Q: The target is a bacterial arsenate reductase: MSTNTLTIWHNPRCSKSRQTLQIIEDSGAEPAIVKYLETPPNAAELKAALSKLGISARDLLRKGEEEYKTLNLANADLSEDALIDAMVAHPKLIERPVVIKGDRAVLGRPPENVNELL

The starting minibinder is: SDRLYERAYEQFYDRIEDEFGDDPELYEEFRRMQERFVRRARREGRRYSEQEVLDEGYRMLDYLRRKARRRQ

In silico complex, binder last:
Amino acid sequence: MSTNTLTIWHNPRCSKSRQTLQIIEDSGAEPAIVKYLETPPNAAELKAALSKLGISARDLLRKGEEEYKTLNLANADLSEDALIDAMVAHPKLIERPVVIKGDRAVLGRPPENVNELL
Amino acid sequence: SDRLYERAYEQFYDRIEDEFGDDPELYEEFRRMQERFVRRARREGRRYSEQEVLDEGYRMLDYLRRKARRRQ
């Protein structure tokens, strides 16, 4: 895959994800669209995305999902890898959209963050 | 603090969108429930933990599910 190709981890039900995709398409780019709830990332892919985003796994967690409570993810003693494994097993825990271009990534919240990659 | 409640609100705003789509009535109902909770907390002088605030959010989602079913 070309390092100049944008990839978006997309949720069509999410307005921020749709708005981010619209910005990419309006720029003339044709992104690789990954519906990560159907085709979830593996641990290596998620770890790479976090590194490119420059954030921790905890910063990517969606706390409004019931699994955040039932898996006790608020526990500060959980390792980075434990949080990554939880998101791999329960991809709805992953904040979206993640947009990746080569060695760089942004979170499209707000959607205009994606302009940094265009 | 007020930032704690605001951050929790943002988490559940997205959850409402995922579960119910763009439903202005349910967004407004959630907003009213959240405002009442914050007002009650301030009147009582009670400091809630992040998990306690999230637990209220999960309860509010459960209420919205029942309300949405009754509208059918």
């Amino acid at each position: 895959m070309s390092t100049n190709t944008l990839t978006i981890w997309h949720n069509p039900r999410c307005s921020k994800s749709r708005q981010t995709l619209q910005i990419i398409e309006d720029s003339g780019a044709e992104p690789a669209i990954v519906k990560y709830l159907e085709t979830p990332p593996n641990a290596a892919e998620l770890k790479a995305a976090l590194s490119k985003l420059g954030i921790s796994a905890r910063d990517l967690l969606r706390k409004g999902e019931e699994e955040y409570k039932t898996l006790n993810l608020a526990n500060a003693d959980l390792s980075e890898d434990a949080l990554i494994d939880a998101m791999v097993a329960h991809p709805k825990l992953i904040e979206r959209p993640v947009v990746i271009k080569g060695d760089r990534a942004v979170l499209g919240r707000p959607p205009e963050n994606v302009n940094e990659l265009l | 603090s007020d930032r704690l409640y605001e951050r929790a609100y943002e988490q559940f705003y997205d959850r409402i969108e995922d579960e119910f789509g763009d439903d202005p009535e349910l967004y407004e109902e959630f907003r009213r429930m959240q405002e009442r909770f914050v007002r009650r907390a301030r009147r009582e002088g009670r400091r809630y933990s992040e998990q306690e605030v999230l637990d209220e959010g999960y309860r509010m989602l459960d209420y919205l599910r029942r309300k949405a079913r009754r509208r059918q």

A: All structures and binding changes discussed here are computed predictions, not measurements.

Q: The first step changes the binder's Gln51 to Arg. What happens to binding?

A: Predicted binding decreases sharply. Gln51, on helix 3, only grazes target Tyr68, Lys69 and Ala74, and Arg just brushes target Asn72. Elsewhere, binder Arg15 loses its hydrogen bond to target Gly64 and its packing against Gly64 and Glu65. A positive charge near target Lys69 may shift the fit.

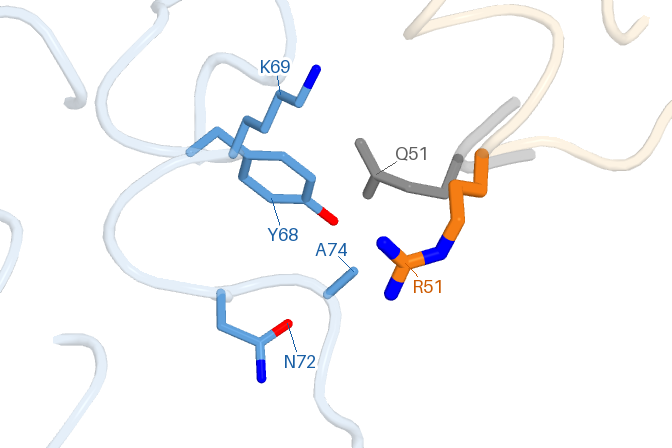
Gln51 to Arg, with the old side chain gray, the new one orange, and target Tyr68, Lys69, Asn72 and Ala74 blue. In every panel, a dashed line is a polar contact in that particular model; the text goes by what most predictions agree on, which may be fewer bonds.

Q: Does the binder bind better with Glu17 to Tyr and Asp18 to Gln?

A: No, it is predicted to be far worse. In the parent, these helix 1 acids are well connected: Glu17 hydrogen-bonds to target Ser15, and Asp18 forms salt bridges with target Arg62 and Arg96. The variant cannot be placed reliably. Losing the carboxylates probably matters, though their effects are not separated.

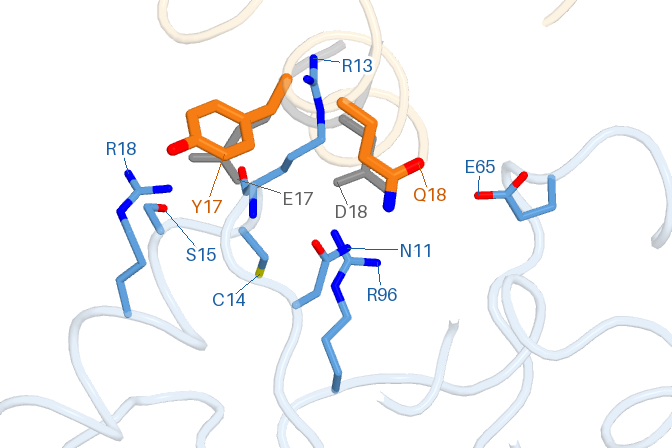
Glu17 to Tyr and Asp18 to Gln, laid onto the parent's pose near target Ser15, Glu65 and Arg96.

Q: For Arg15 to His with Glu17 to Ser, which way does binding move?

A: Steeply downward in the prediction, with no dependable docking. The parent's Arg15 hydrogen-bonds to the backbone of target Gly64 and pairs with target Glu65. His is shorter and mostly neutral, while Ser may not reach target Cys14 and Ser15, against which Glu17 rests.

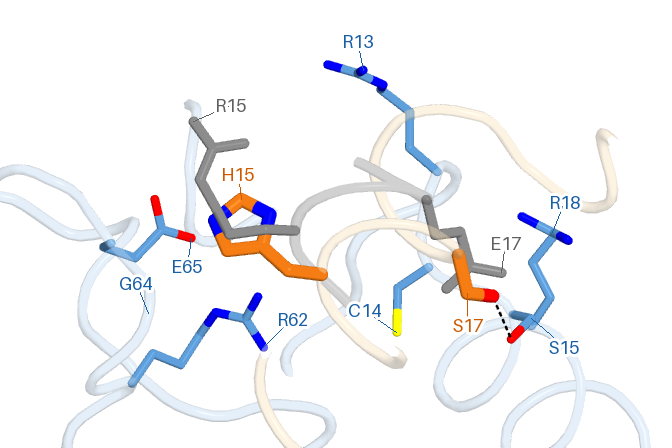
Arg15 to His and Glu17 to Ser, with target Cys14, Ser15, Gly64 and Glu65.

Q: Is the interaction likely to be reinforced by Asp14 to Ser and Glu17 to Lys?

A: No, it is expected to be badly undermined. Binder Asp14 sits near the like-charged target Glu95 but also forms a salt bridge with target Arg109. Ser would remove attraction along with repulsion, and Lys cannot accept hydrogen bonds as Glu can. The variant's placement is uncertain, so these are inferences.

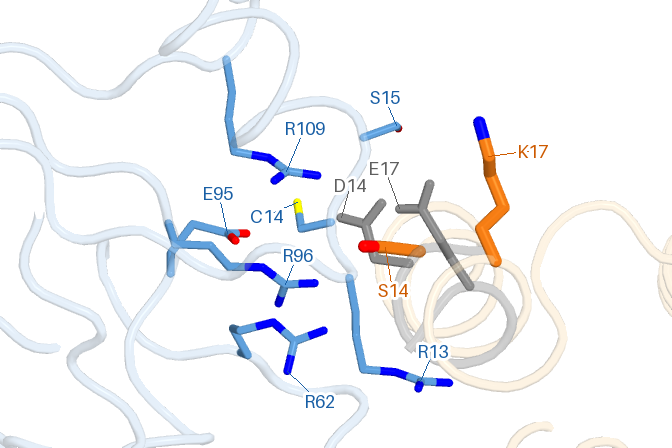
Asp14 to Ser and Glu17 to Lys, laid onto the parent's pose near target Ser15, Glu95 and Arg109.

Q: Is the variant with Glu19 to Tyr and Asp55 to Gln a stronger binder?

A: No, it is modelled as much weaker, without a trustworthy pose. Glu19 only skims target Arg13, whereas Asp55, on helix 3, forms a salt bridge with target Lys69 that neutral Gln cannot reproduce. Either substitution could be responsible.

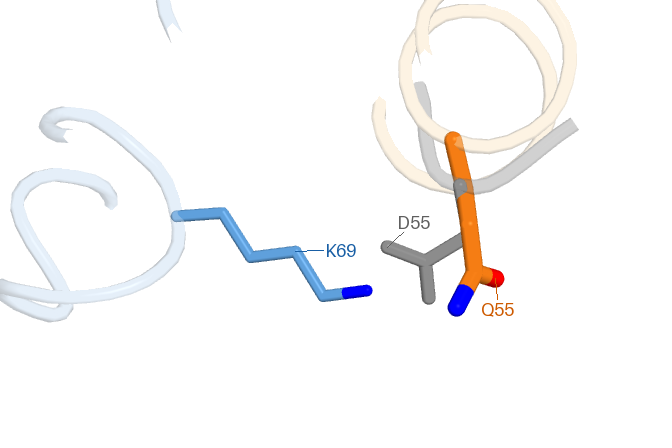
Asp55 to Gln, beside target Lys69.

Q: Suppose the only substitution is Tyr58 to Phe. What happens to binding?

A: Computed binding falls heavily. Tyr58, on helix 3, lies against target Gly64 and Lys69 and hydrogen-bonds to the backbone of target Lys63. Phe keeps the ring but lacks the hydroxyl, and no reliable complex emerges, suggesting that this hydrogen bond anchors the helix.

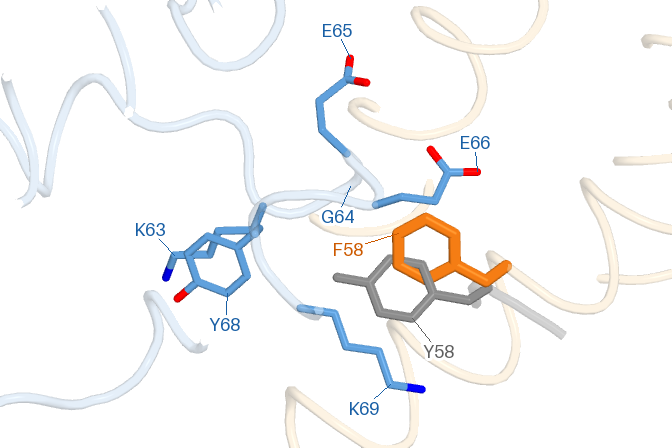
Tyr58 to Phe, with target Lys63, Gly64 and Lys69.

Q: Does the binder do better with Arg7 to Glu and Ile16 to Val?

A: Yes, predicted binding is better, and this variant becomes the parent. Neither helix 1 position has a steady contact with the target before or after, so contacts do not explain the gain. Overall charge or the binder's internal packing might contribute.

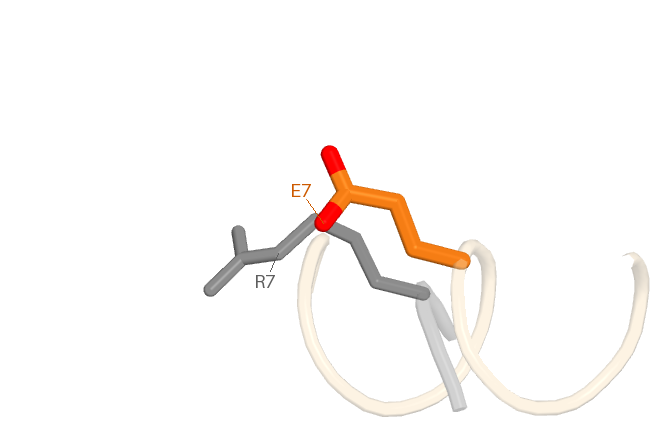
Arg7 to Glu, with no target residue near enough to draw.

Q: On that parent, which way do Tyr9 to Phe and Tyr58 to Phe move binding?

A: Far downward, by prediction. Binder position 9 has no lasting target contact either way. Phe58 sits against target Gly64, Glu65 and Glu66, but loses the Lys63 hydrogen bond and the Lys69 packing. A new salt bridge from binder Glu17 to target Arg18 apparently does not compensate.

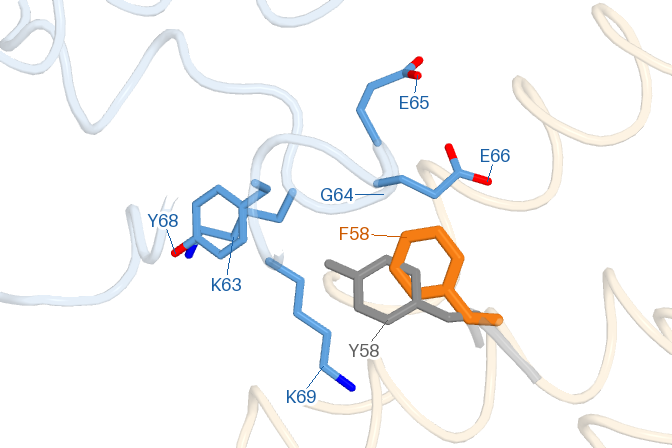
Tyr58 to Phe, with target Lys63, Gly64, Glu65, Glu66 and Lys69.

Q: Are Glu17 to Tyr and Tyr58 to Phe likely to reinforce the interaction?

A: No, they are predicted to undermine it severely, leaving the pose unresolved. The pair removes both the carboxylate that bonds to target Ser15 and the hydroxyl that bonds to target Lys63, plausibly loosening helices 1 and 3 at once.

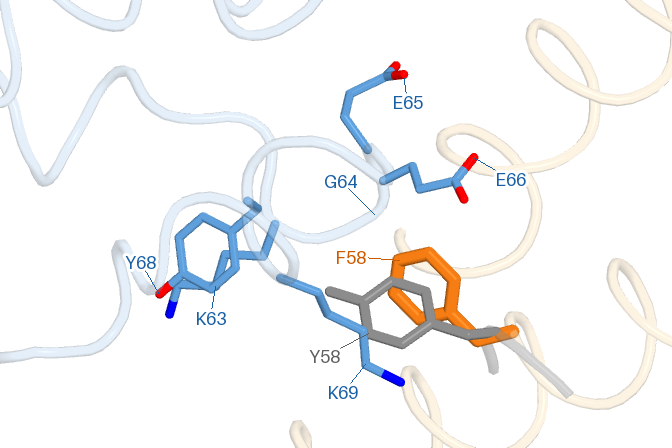
Tyr58 to Phe, near target Lys63, Gly64, Glu66 and Lys69.

Q: Do Gln11 to Asn and Lys67 to Leu make a stronger binder?

A: No, it is expected to bind about as well, and the parent stays. Gln11, on helix 1, hydrogen-bonds to the backbone of target Lys63 and Gly64, which the shorter Asn hardly reaches here. Binder position 67, on helix 3, has no steady target contact with either side chain.

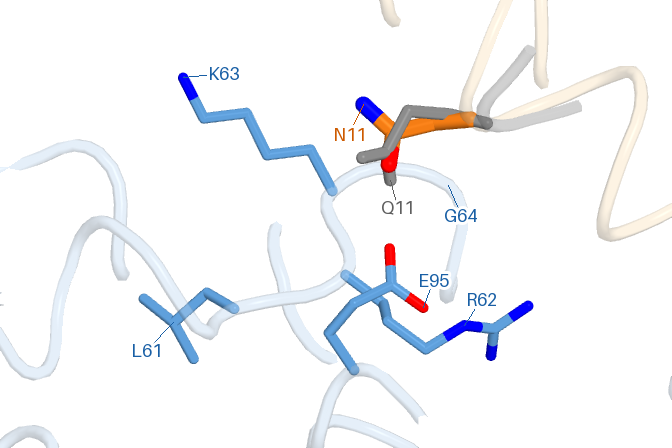
Gln11 to Asn, with target Arg62, Lys63 and Gly64.

Q: What happens with Asp55 to Glu and Leu61 to Ala?

A: Modelled binding decreases greatly. Glu55 keeps the salt bridge to target Lys69, but Ala loses Leu61's light touch on target Gly64 and Glu66. Binder Arg15 also loses its bridge to target Glu65, and binder Tyr58 its packing against target Glu66. New bridges form to target Arg62 and Arg18, which suggests a shifted fit.

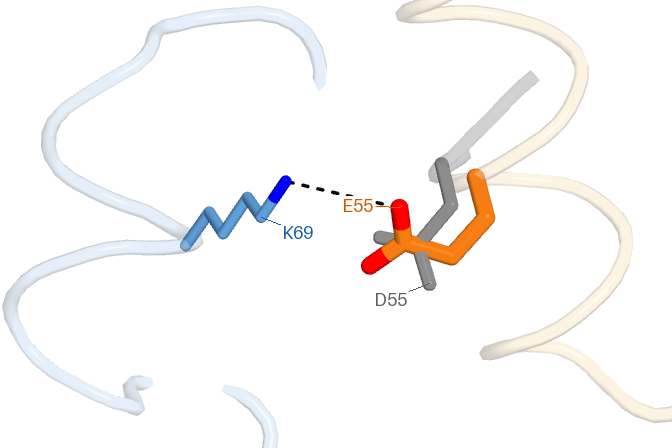
Asp55 to Glu, beside target Lys69.

Q: Does the binder bind better with Phe30 to Leu?

A: Yes, it is predicted to, and Leu30 joins Glu7 and Val16 in the parent. This helix 2 position makes no steady target contact as Phe or Leu, so the contacts offer no explanation. A smaller hydrophobic side chain might let the binder's helices settle differently.

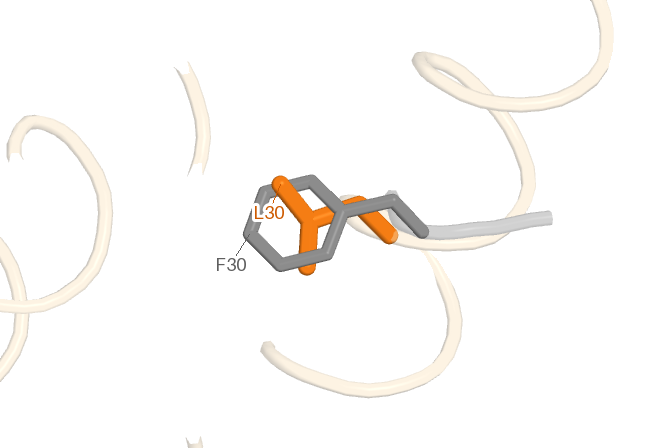
Phe30 to Leu, with no target residue close enough to show.

Q: For Glu7 to Arg, a reversal, together with Tyr58 to Phe, which way does binding go?

A: Downward: predicted binding deteriorates. Binder position 7 still has no steady partner. Phe58 again lacks the hydrogen bond to target Lys63 and trades packing against target Lys69 for Glu65. That fits the earlier Phe58 results, although the reversal's share is unknown.

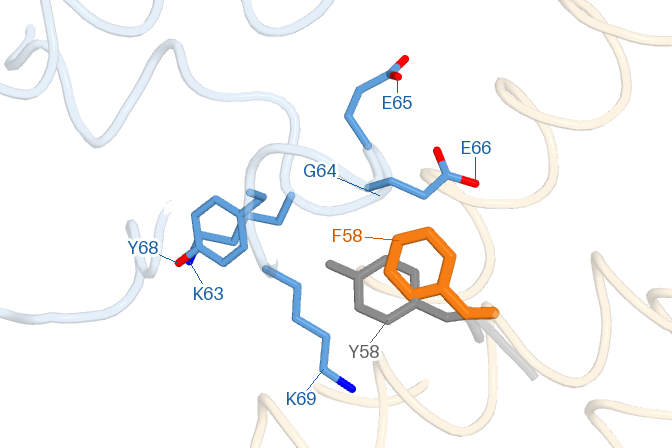
Tyr58 to Phe, among target Lys63, Gly64, Glu65, Glu66 and Lys69.

Q: Is the interaction likely to be reinforced by Gln11 to Trp and Glu17 to Phe?

A: No, it is computed to be greatly undermined, with no convincing placement. Bulky aromatics replace polar side chains that bond to the target backbone at Lys63, Gly64 and Ser15. They probably fit poorly and leave those backbone groups without partners.

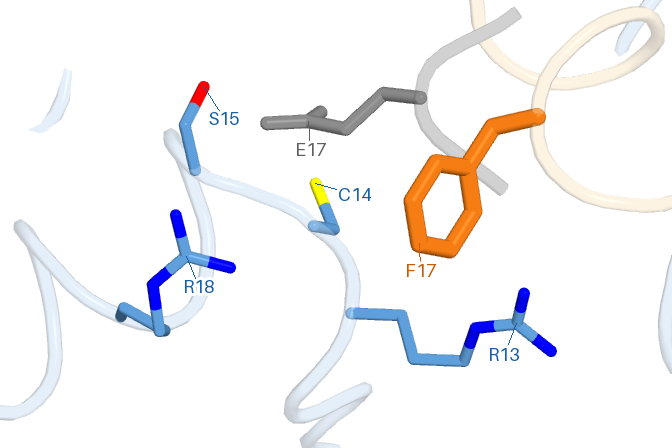
Glu17 to Phe, with target Arg13, Cys14, Ser15 and Arg18.

Q: Is the variant with Arg15 to Lys and Asp18 to Trp a stronger binder?

A: No, it is predicted to be far weaker, and its docking is uncertain. In this parent, Arg15 bridges to target Glu65 and Glu66. Lys keeps the charge but lacks Arg's broad hydrogen-bonding group. Trp puts a large neutral ring where Asp18 pairs with target Arg62 and Arg96. Either could be costly.

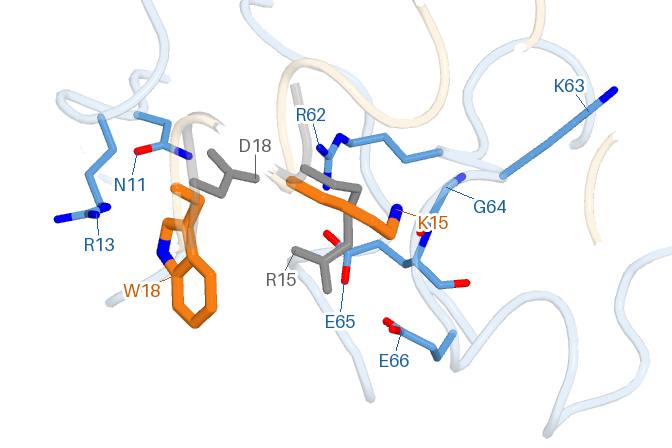
Arg15 to Lys and Asp18 to Trp, laid onto the parent's pose near target Arg62, Gly64, Glu65 and Glu66.

Q: What happens when a step makes Gln11 to Asn alone?

A: Predicted binding stays put, and the parent keeps Gln. This time Asn retains the hydrogen bonds to the backbone of target Lys63 and Gly64 and nestles against both. Either amide seems to suit the position.

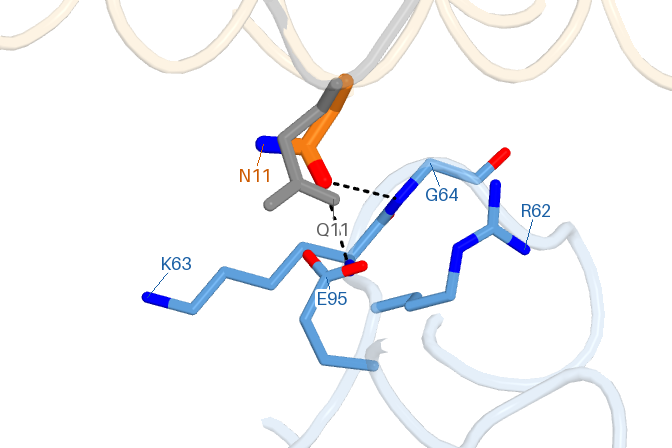
Gln11 to Asn, with target Arg62, Lys63, Gly64 and Glu95.

Q: Is binding better with Glu19 to Gln?

A: No, it is modelled as worse. Both side chains, on helix 1, only brush target Arg13, so no contact change explains it. Since their shapes are so similar, the loss may reflect longer-range attraction between the acid and that arginine.

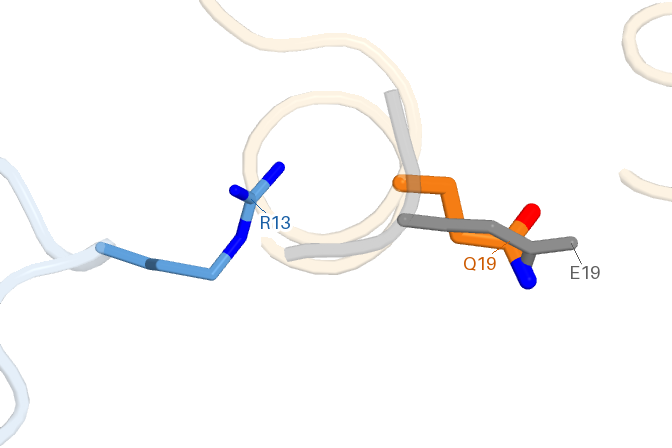
Glu19 to Gln, beside target Arg13.

Q: In which direction does Asp55 to Glu by itself move binding?

A: Neither way in the prediction, so Asp stays. Glu preserves the salt bridge and adds packing against target Lys69, while binder Tyr58 loses its packing against target Glu66. This points to Leu61 to Ala, or the combination, as the likely trouble in the earlier pair, though the parent differs.

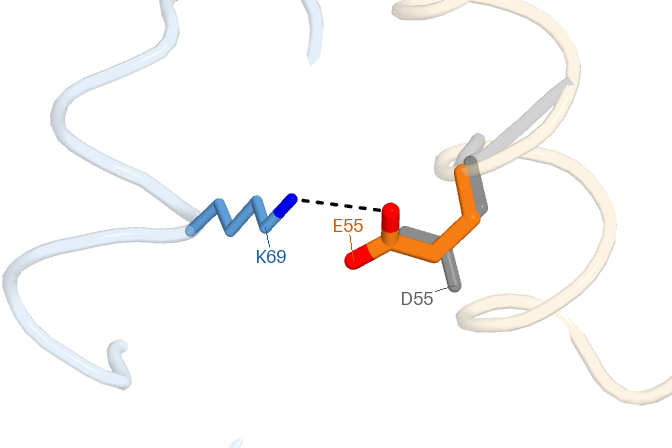
Asp55 to Glu, with target Lys69.

Q: Is Leu61 to Arg likely to reinforce the interaction?

A: No, it is expected to undermine it badly. Leu61, on helix 3, only grazes target Gly64 and Glu66. Arg could in principle pair with that glutamate, yet no reliable pose appears. Together with the Ala variant, this suggests that Leu's hydrophobic bulk supports the fit.

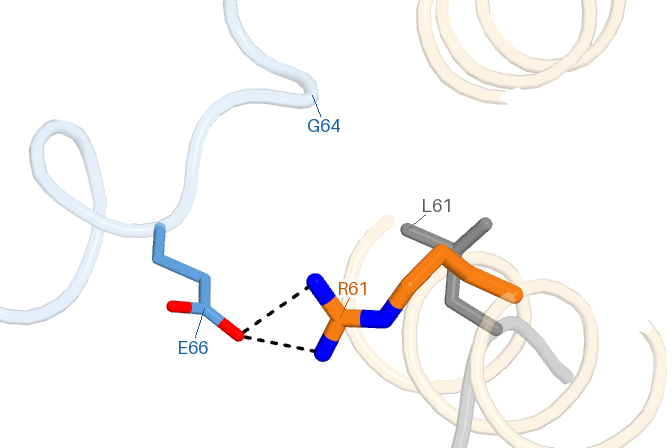
Leu61 to Arg, with target Gly64 and Glu66.

Q: Which design comes out best overall?

A: The one carrying Arg7 to Glu, Ile16 to Val and Phe30 to Leu. It is predicted to bind far better than the start, with a confidently modelled interface: SDRLYEEAYEQFYDRVEDEFGDDPELYEELRRMQERFVRRARREGRRYSEQEVLDEGYRMLDYLRRKARRRQ

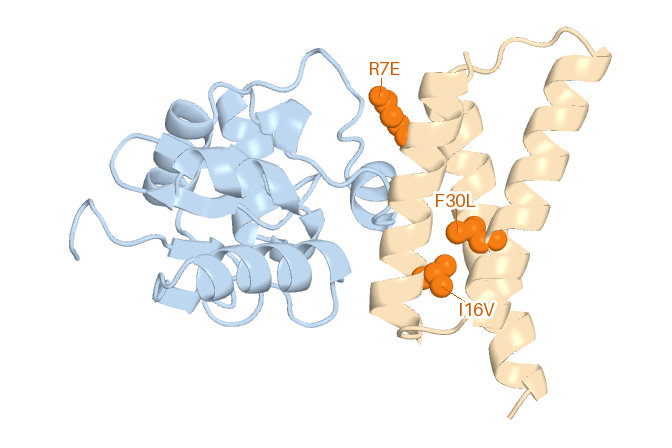
The final complex, with the target pale blue, the binder pale orange, and the substituted Glu7, Val16 and Leu30 as orange spheres.

Q: What does this target want from a binder?

A: The predictions favor a polar, charge-matched face on helices 1 and 3, centred on target Lys63 and Gly64. Their backbone takes hydrogen bonds from an amide at binder position 11, either Gln or Asn, from Arg15, and from Tyr58, whose hydroxyl has the clearest support. Binder Phe12 and Leu54 add packing there.

Around that centre, the favored design places acids as follows: Asp14 against target Arg109, Glu17 against target Ser15, Asp18 against target Arg62 and Arg96, Glu50 against target Lys63, and Asp55, or equally Glu, against target Lys69. Binder Arg15 meets target Glu65 and Glu66, and binder Arg65 also meets Glu66. The evidence for positions 14, 15, 17 and 18 comes from paired substitutions, while 12, 50, 54 and 65 are untested.

The predictions argue against Phe at 58, Arg at 51 or 61, neutralizing Glu19, and replacing helix 1's polar contacts with aromatics. They favor keeping that face intact and adjusting residues away from it, where the retained substitutions all lie.